User: One tryptophan stands out at this site, sitting in a loop of the target just after a proline. The target is a RimJ/RimL family protein N-acetyltransferase from Pseudomonadota, and the design is a 71-residue minibinder.

Target: MRSNDRMAVRPFSPADADAFYAAVRASIDSLSYWMPWCTPAYSLQEARAWMAYCEDVWRAGSAFPLGIFDLASGQVLGGTGIHDVNSAYRMGSLGYWVGTPHTGRGVARAAARMAADIGFKELALTRLEIVVLLHNAASQHVAQAIGARKECDARNRLYFNGVAEDASVYGLLPADIGNV

Starting design: MKELTKKLRKKAKERKELHKKLAKKKGINLDEFFSDGYPSFMNAFHIGRMSDEELEELFDEQIKRLKEELK

Folding the sequences together gives this model.
Amino acid sequence: MRSNDRMAVRPFSPADADAFYAAVRASIDSLSYWMPWCTPAYSLQEARAWMAYCEDVWRAGSAFPLGIFDLASGQVLGGTGIHDVNSAYRMGSLGYWVGTPHTGRGVARAAARMAADIGFKELALTRLEIVVLLHNAASQHVAQAIGARKECDARNRLYFNGVAEDASVYGLLPADIGNV
Amino acid sequence: MKELTKKLRKKAKERKELHKKLAKKKGINLDEFFSDGYPSFMNAFHIGRMSDEELEELFDEQIKRLKEELK
């Protein structure tokens, strides 16, 4: 677990299902665009299944999803974590999502920094990639703010709903997260 | 990893374009909410559990809802 004076970043557990469900329901208008399953029909049973899946991938070492929790209220502000783990090369992709009511408040930057620290210090990864659509200026800013460096614009690097997309690849190394 | 049929890819594209229009109408900045690789990770689980029929129904319902909200 990592924390600052406002939030904590830690793995999800089954006890977090209600809070995760509420966060998805509060953010349908923004999240639905990229995550079509975020609808009014999204159920608590589906949230419980996601909590169980998060525990499974942690155990397998295949991904490391984390919840972003408000310290004062216990609300889920969003999620972060490391996915697409390549254990042979000790690297993975760093990502996040932030609930609609919590945007514009530095949550993504703080949570991504905490997730990177977990990846390097607890998971012994040597590199994280932050992969961002070419025109997503907000996420490119977050990558830069935590110390990642842009390495390239990669062709067909992401794949959404049957469509390949170009993306910028930012690299983040352990030495980078000691500097602001 | 769920492979989308040609029909489902067409519906996914239409849904995405309608959602962009509605976000613009509502003043929502879609880019500020997440890094773009992480939705793909979450979608692999949530969408990957759906049959083609369930996913088609999901897209059809969302397209209908988005069109109604844009009126």

How does the binder meet that tryptophan?

Model: That is target W37, which meets the binder's second helix, as do target W50 and Y53. The first helix lies against target Y33 and N161, the loop between these helices runs beside target Y96 to V98, and the third helix touches target P36. All structures and outcomes here are computed predictions of the interface, with no experiment behind them.

User: Does the first trial, L4F, reduce binding to the target?

Model: No, predicted binding holds. In the binder's opening loop, leucine touches target N161, and the larger phenylalanine also reaches G162. The extra reach brings no advantage, so the starting design stays.

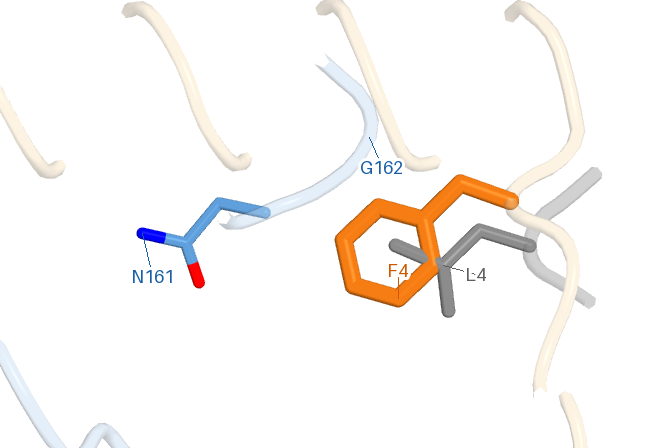
L4F beside target N161 and G162, with the old side chain gray, the new one orange and target residues blue. Dashes in these pictures mark polar contacts in a single prediction; the text goes by what most predictions agree on, which may be fewer bonds.

User: Any binding benefit from A12T/K26H?

Model: None, the pair is a predicted liability. In the first helix, threonine touches target N161 as alanine does, while histidine loses lysine's salt bridge to target D29. Losing that charge pair may be the cost, though neither mutation is tested alone.

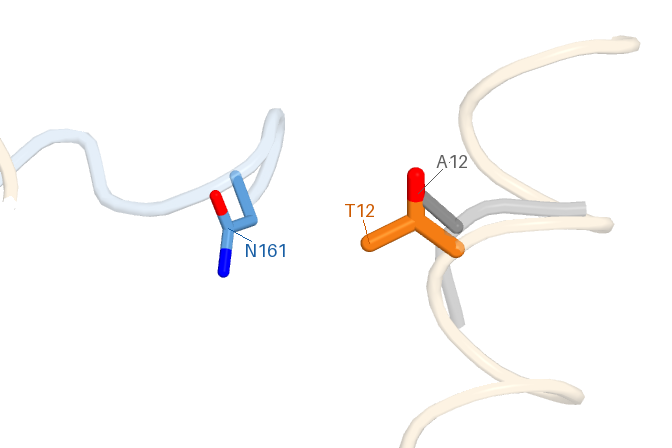
A12T next to target N161.

User: How does D31S/N43F affect recognition of the target?

Model: Predicted recognition suffers badly. Beforehand, the backbone of binder loop residue D31 hydrogen-bonds to target N136, and N43 in the second helix bonds to target W37 and the W34 backbone. The mutant cannot be placed reliably, so its contacts are unknown. Phenylalanine cannot make asparagine's side-chain bonds, a plausible cause, but D31S may contribute.

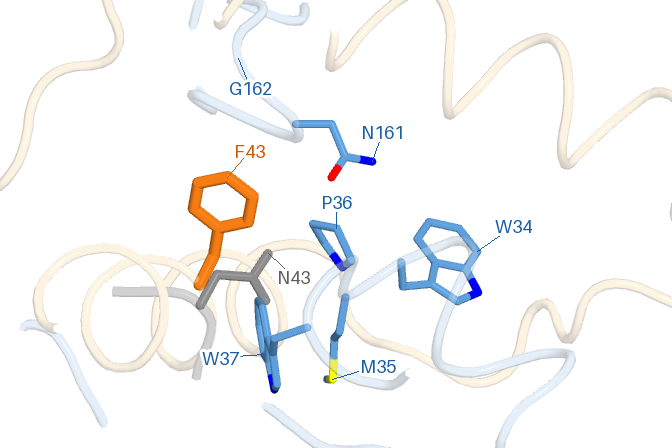
N43F with target W34, M35, P36 and W37.

User: Does A12N/H46F reduce binding?

Model: No, it increases predicted binding, and this becomes the best design so far. In the second helix, phenylalanine gives up histidine's hydrogen bond to target Y42 but still lies against target W37, Y42 and W50, and adds E46. A nonpolar ring may suit these aromatic neighbours better. Binder N12 also gains a hydrogen bond to target N161, as does the backbone of binder R9, so either mutation could be responsible.

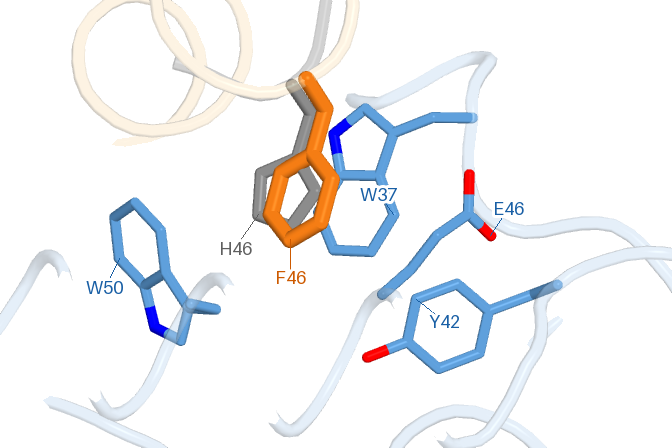
H46F among target W37, Y42, E46 and W50.

User: Is there any benefit from E3D/M42R?

Model: None, it is a large predicted liability. Binder M42, in the second helix, nestles among target F20, M35, W37 and W50. Arginine keeps only W37, and the binder shifts position, probably because a charge is poorly tolerated in this greasy pocket. E3D, in the opening loop, loses just a glancing contact with target Y159.

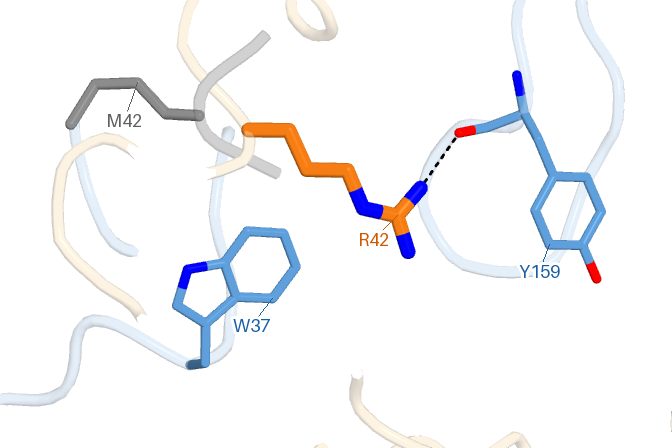
M42R with target W37 and Y159, the old binder overlaid on the new pose.

User: What does L30G do to recognition?

Model: Recognition suffers in the model. This binder loop leucine rests on target Y33 and makes a backbone hydrogen bond to target W34, whereas glycine only grazes W34. Removing the side chain likely costs both packing and loop stability.

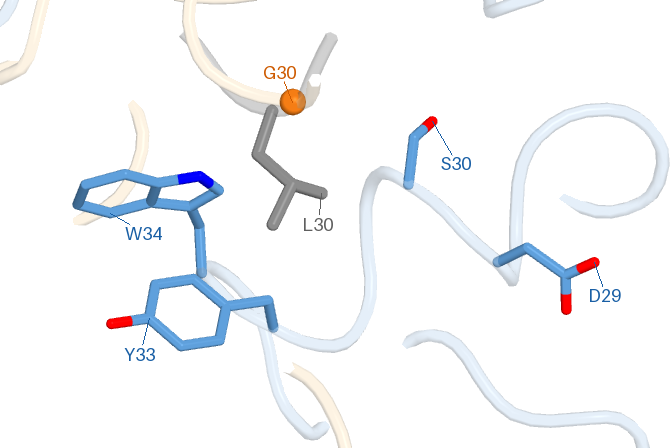
L30G near target D29, S30, Y33 and W34.

User: Does K16M weaken binding?

Model: No, binding is expected to hold. Lysine in the first helix already leans on target Y33, and methionine keeps that contact and adds W34. A long, flexible side chain seems sufficient, charged or not. The mutation is not carried forward.

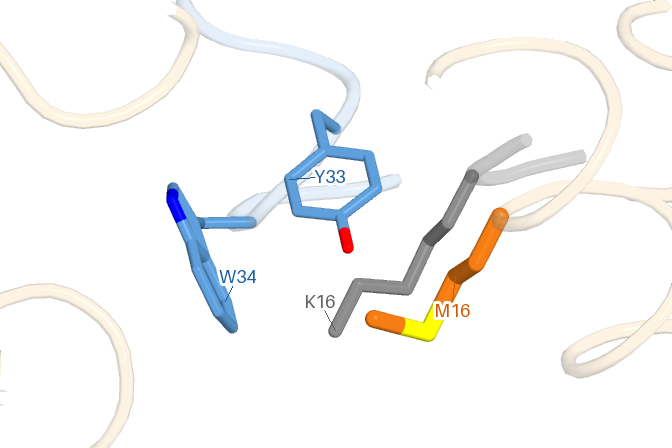
K16M beside target Y33 and W34.

User: Any gain from F45L?

Model: None, predicted binding falls sharply. Binder F45, in the second helix, spans target A49, W50 and Y53, while leucine misses A49. Binder R9 also loses its contacts with target N161 and G162. Since this is a single mutation, it suggests that being hydrophobic is not enough here and that the ring's breadth matters.

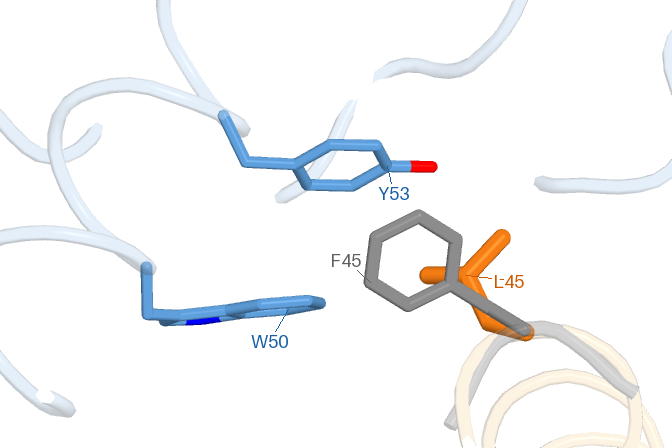
F45L with target W50 and Y53, the old binder overlaid on the new pose.

User: How well does the binder recognise the target with F45V/F46K?

Model: Far less well, by prediction. Of the target residues the two rings cover, valine keeps only Y53 and lysine only W37, so neither reaches W50. A short branched side chain and a charged one appear to be poor substitutes on this aromatic surface.

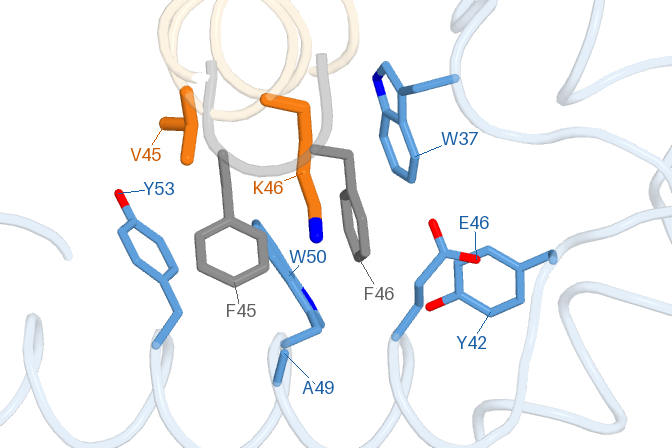
F45V/F46K with target W37, Y42, E46, A49, W50 and Y53.

User: Does E3N/K16M reduce binding?

Model: No, modelled binding holds, and the best design so far is unchanged. Binder position 3 still skims target Y159, and position 16 still rests on target Y33. Binder R9 lets go of target N161 at no apparent cost, so that loss alone is a weak explanation in other trials.

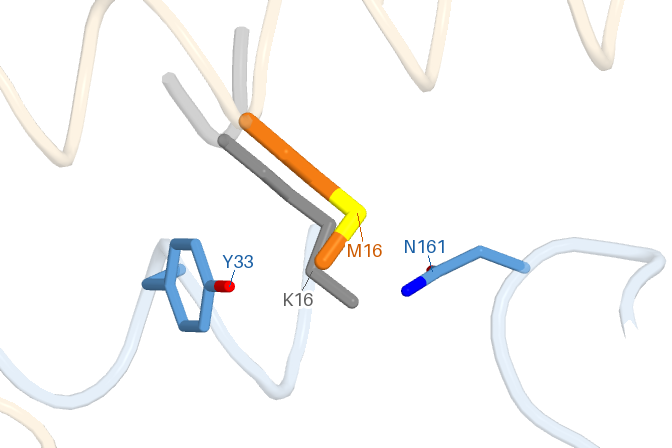
K16M with target Y33 and N161.

User: Any binding benefit from K20V/F46M?

Model: None, it is a severe predicted liability. Methionine keeps target W37 and E46 but loses the ring's contacts with Y42 and W50. In the first helix, valine hardly reaches target Y33, which lysine lies against. Both mutations thin the packing, and their effects cannot be separated.

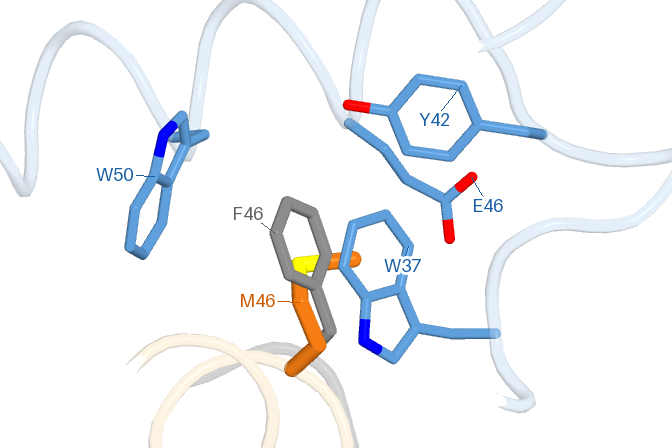
F46M among target W37, Y42, E46 and W50.

User: What is the effect of F33W/R65M on recognition?

Model: Recognition is predicted to suffer. In the best design so far, binder loop residue F33 only brushes target S30, Y96 and W97. Tryptophan touches target T103 and pairs its backbone with that of target V98. In the third helix, methionine settles on target P40, replacing arginine's faint contacts with I28, D29 and P40. These apparent gains do not explain the decline.

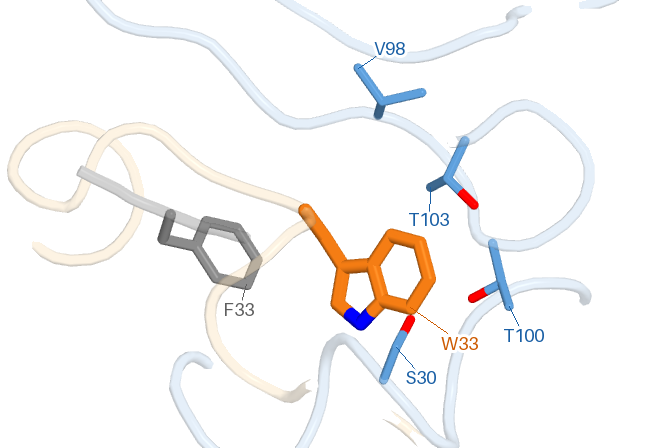
F33W with target S30, V98, T100 and T103, the old binder overlaid on the new pose.

User: Does E3W/F33W reduce binding?

Model: Yes, it reduces predicted binding. Binder W3 makes firmer contact with target Y159, and binder W33 hydrogen-bonds to the backbones of target S30 and V98, while the bonds around target N161 rearrange. Both trials with F33W fare worse despite new contacts, hinting that bulk is unwelcome here, though neither isolates it.

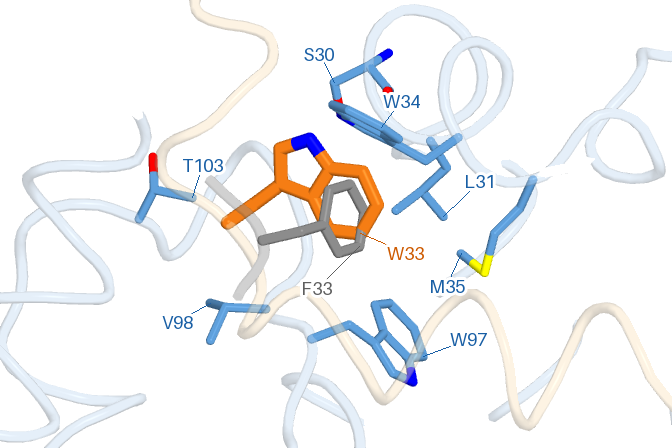
F33W with target S30, W97 and V98, the old binder overlaid on the new pose.

User: Any benefit from K26R/F33G?

Model: Yes, a predicted benefit, and both mutations join the best design so far. Binder G33 trades the ring's light contacts for a backbone hydrogen bond with target V98. Tryptophan makes that bond too, so glycine's small size or backbone freedom may matter more. Binder R26 loses the salt bridge to target D29, while binder R65 gains one there. Neither mutation can take sole credit.

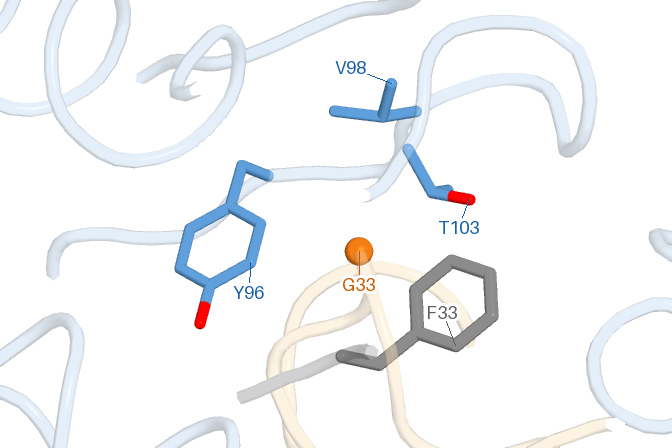
F33G with target Y96, V98 and T103, the old binder overlaid on the new pose.

User: How does S40E change recognition?

Model: Predicted recognition improves, making this the best design so far. Serine in the second helix scarcely reaches target F160, whereas glutamate lies against it, although binder D36 loses touch with target V132. No new salt bridge appears, so the gain plausibly comes from the longer side chain meeting the ring.

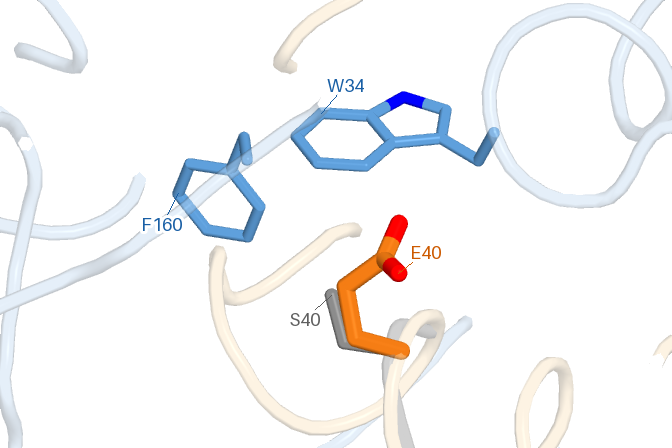
S40E with target W34 and F160.

User: Does E3G/F34E weaken binding?

Model: Yes, predicted binding drops steeply. Binder F34, in the connecting loop, sits among target L31, W34 and W97. Glutamate touches the same residues, with its backbone hydrogen bond moving from target N136 to S139. The likely problem is a charge in hydrophobic surroundings, although E3G, still only grazing target Y159, cannot be excluded.

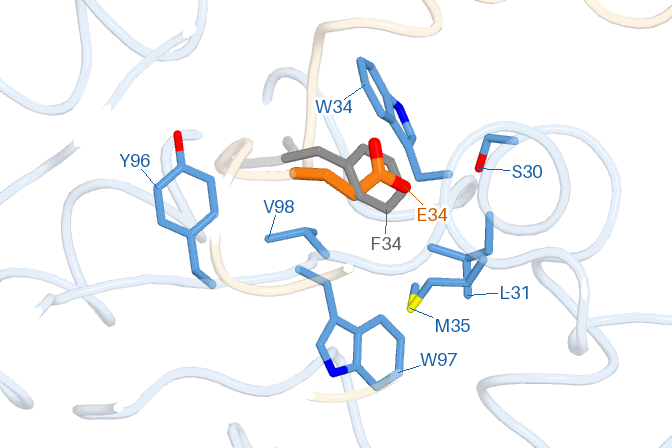
F34E among target L31, W34 and W97.

User: Any binding benefit from R9L/G33N?

Model: None, it is a predicted liability. In the first helix, leucine keeps target G162 but loses N161, and binder N12 loses target N161 as well. Binder N33 retains the backbone bond to target V98. The cost could lie in the lost N161 contacts or in replacing the loop's glycine.

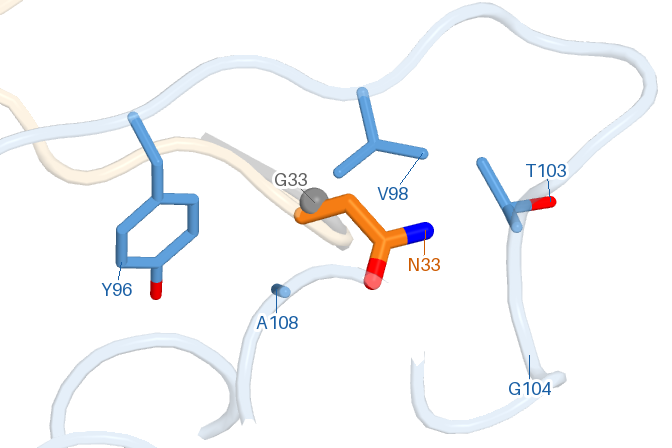
G33N near target Y96, V98 and T103.

User: Which design is best overall, and what does this target want from a binder?

Model: The best carries A12N/K26R/F33G/S40E/H46F. It is predicted to bind far better than the start, with a confidently modelled interface.

Final design: MKELTKKLRKKNKERKELHKKLAKKRGINLDEGFSDGYPEFMNAFFIGRMSDEELEELFDEQIKRLKEELK

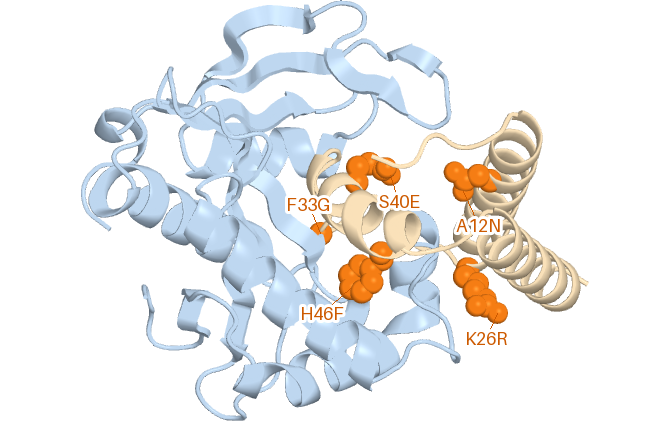
The whole final complex, with the target pale blue, the binder pale orange and side chains that differ from the start as orange spheres.

The predictions favor a second helix that covers the target's aromatic surface around W37, W50 and Y53, using phenylalanines at binder positions 45 and 46 and a nonpolar methionine at 42. They also favor keeping binder N43 for its hydrogen bonds and having E40 reach target F160. Binder Y38 and F41 make broad contacts, but no trial tests them.

In the binder's connecting loop, the favored residues are hydrophobic L30 and F34 and, more tentatively, glycine at 33. In its first helix, N12 offers a hydrogen bond to target N161, while the changes tried at binder positions 4 and 16 make little difference.

The predictions argue against charges at binder positions 34, 42 and 46, smaller side chains at 30 and 45, losing the ring at 46, and tryptophan at 33. The evidence is cleanest for 30 and 45, because the rest comes from paired mutations.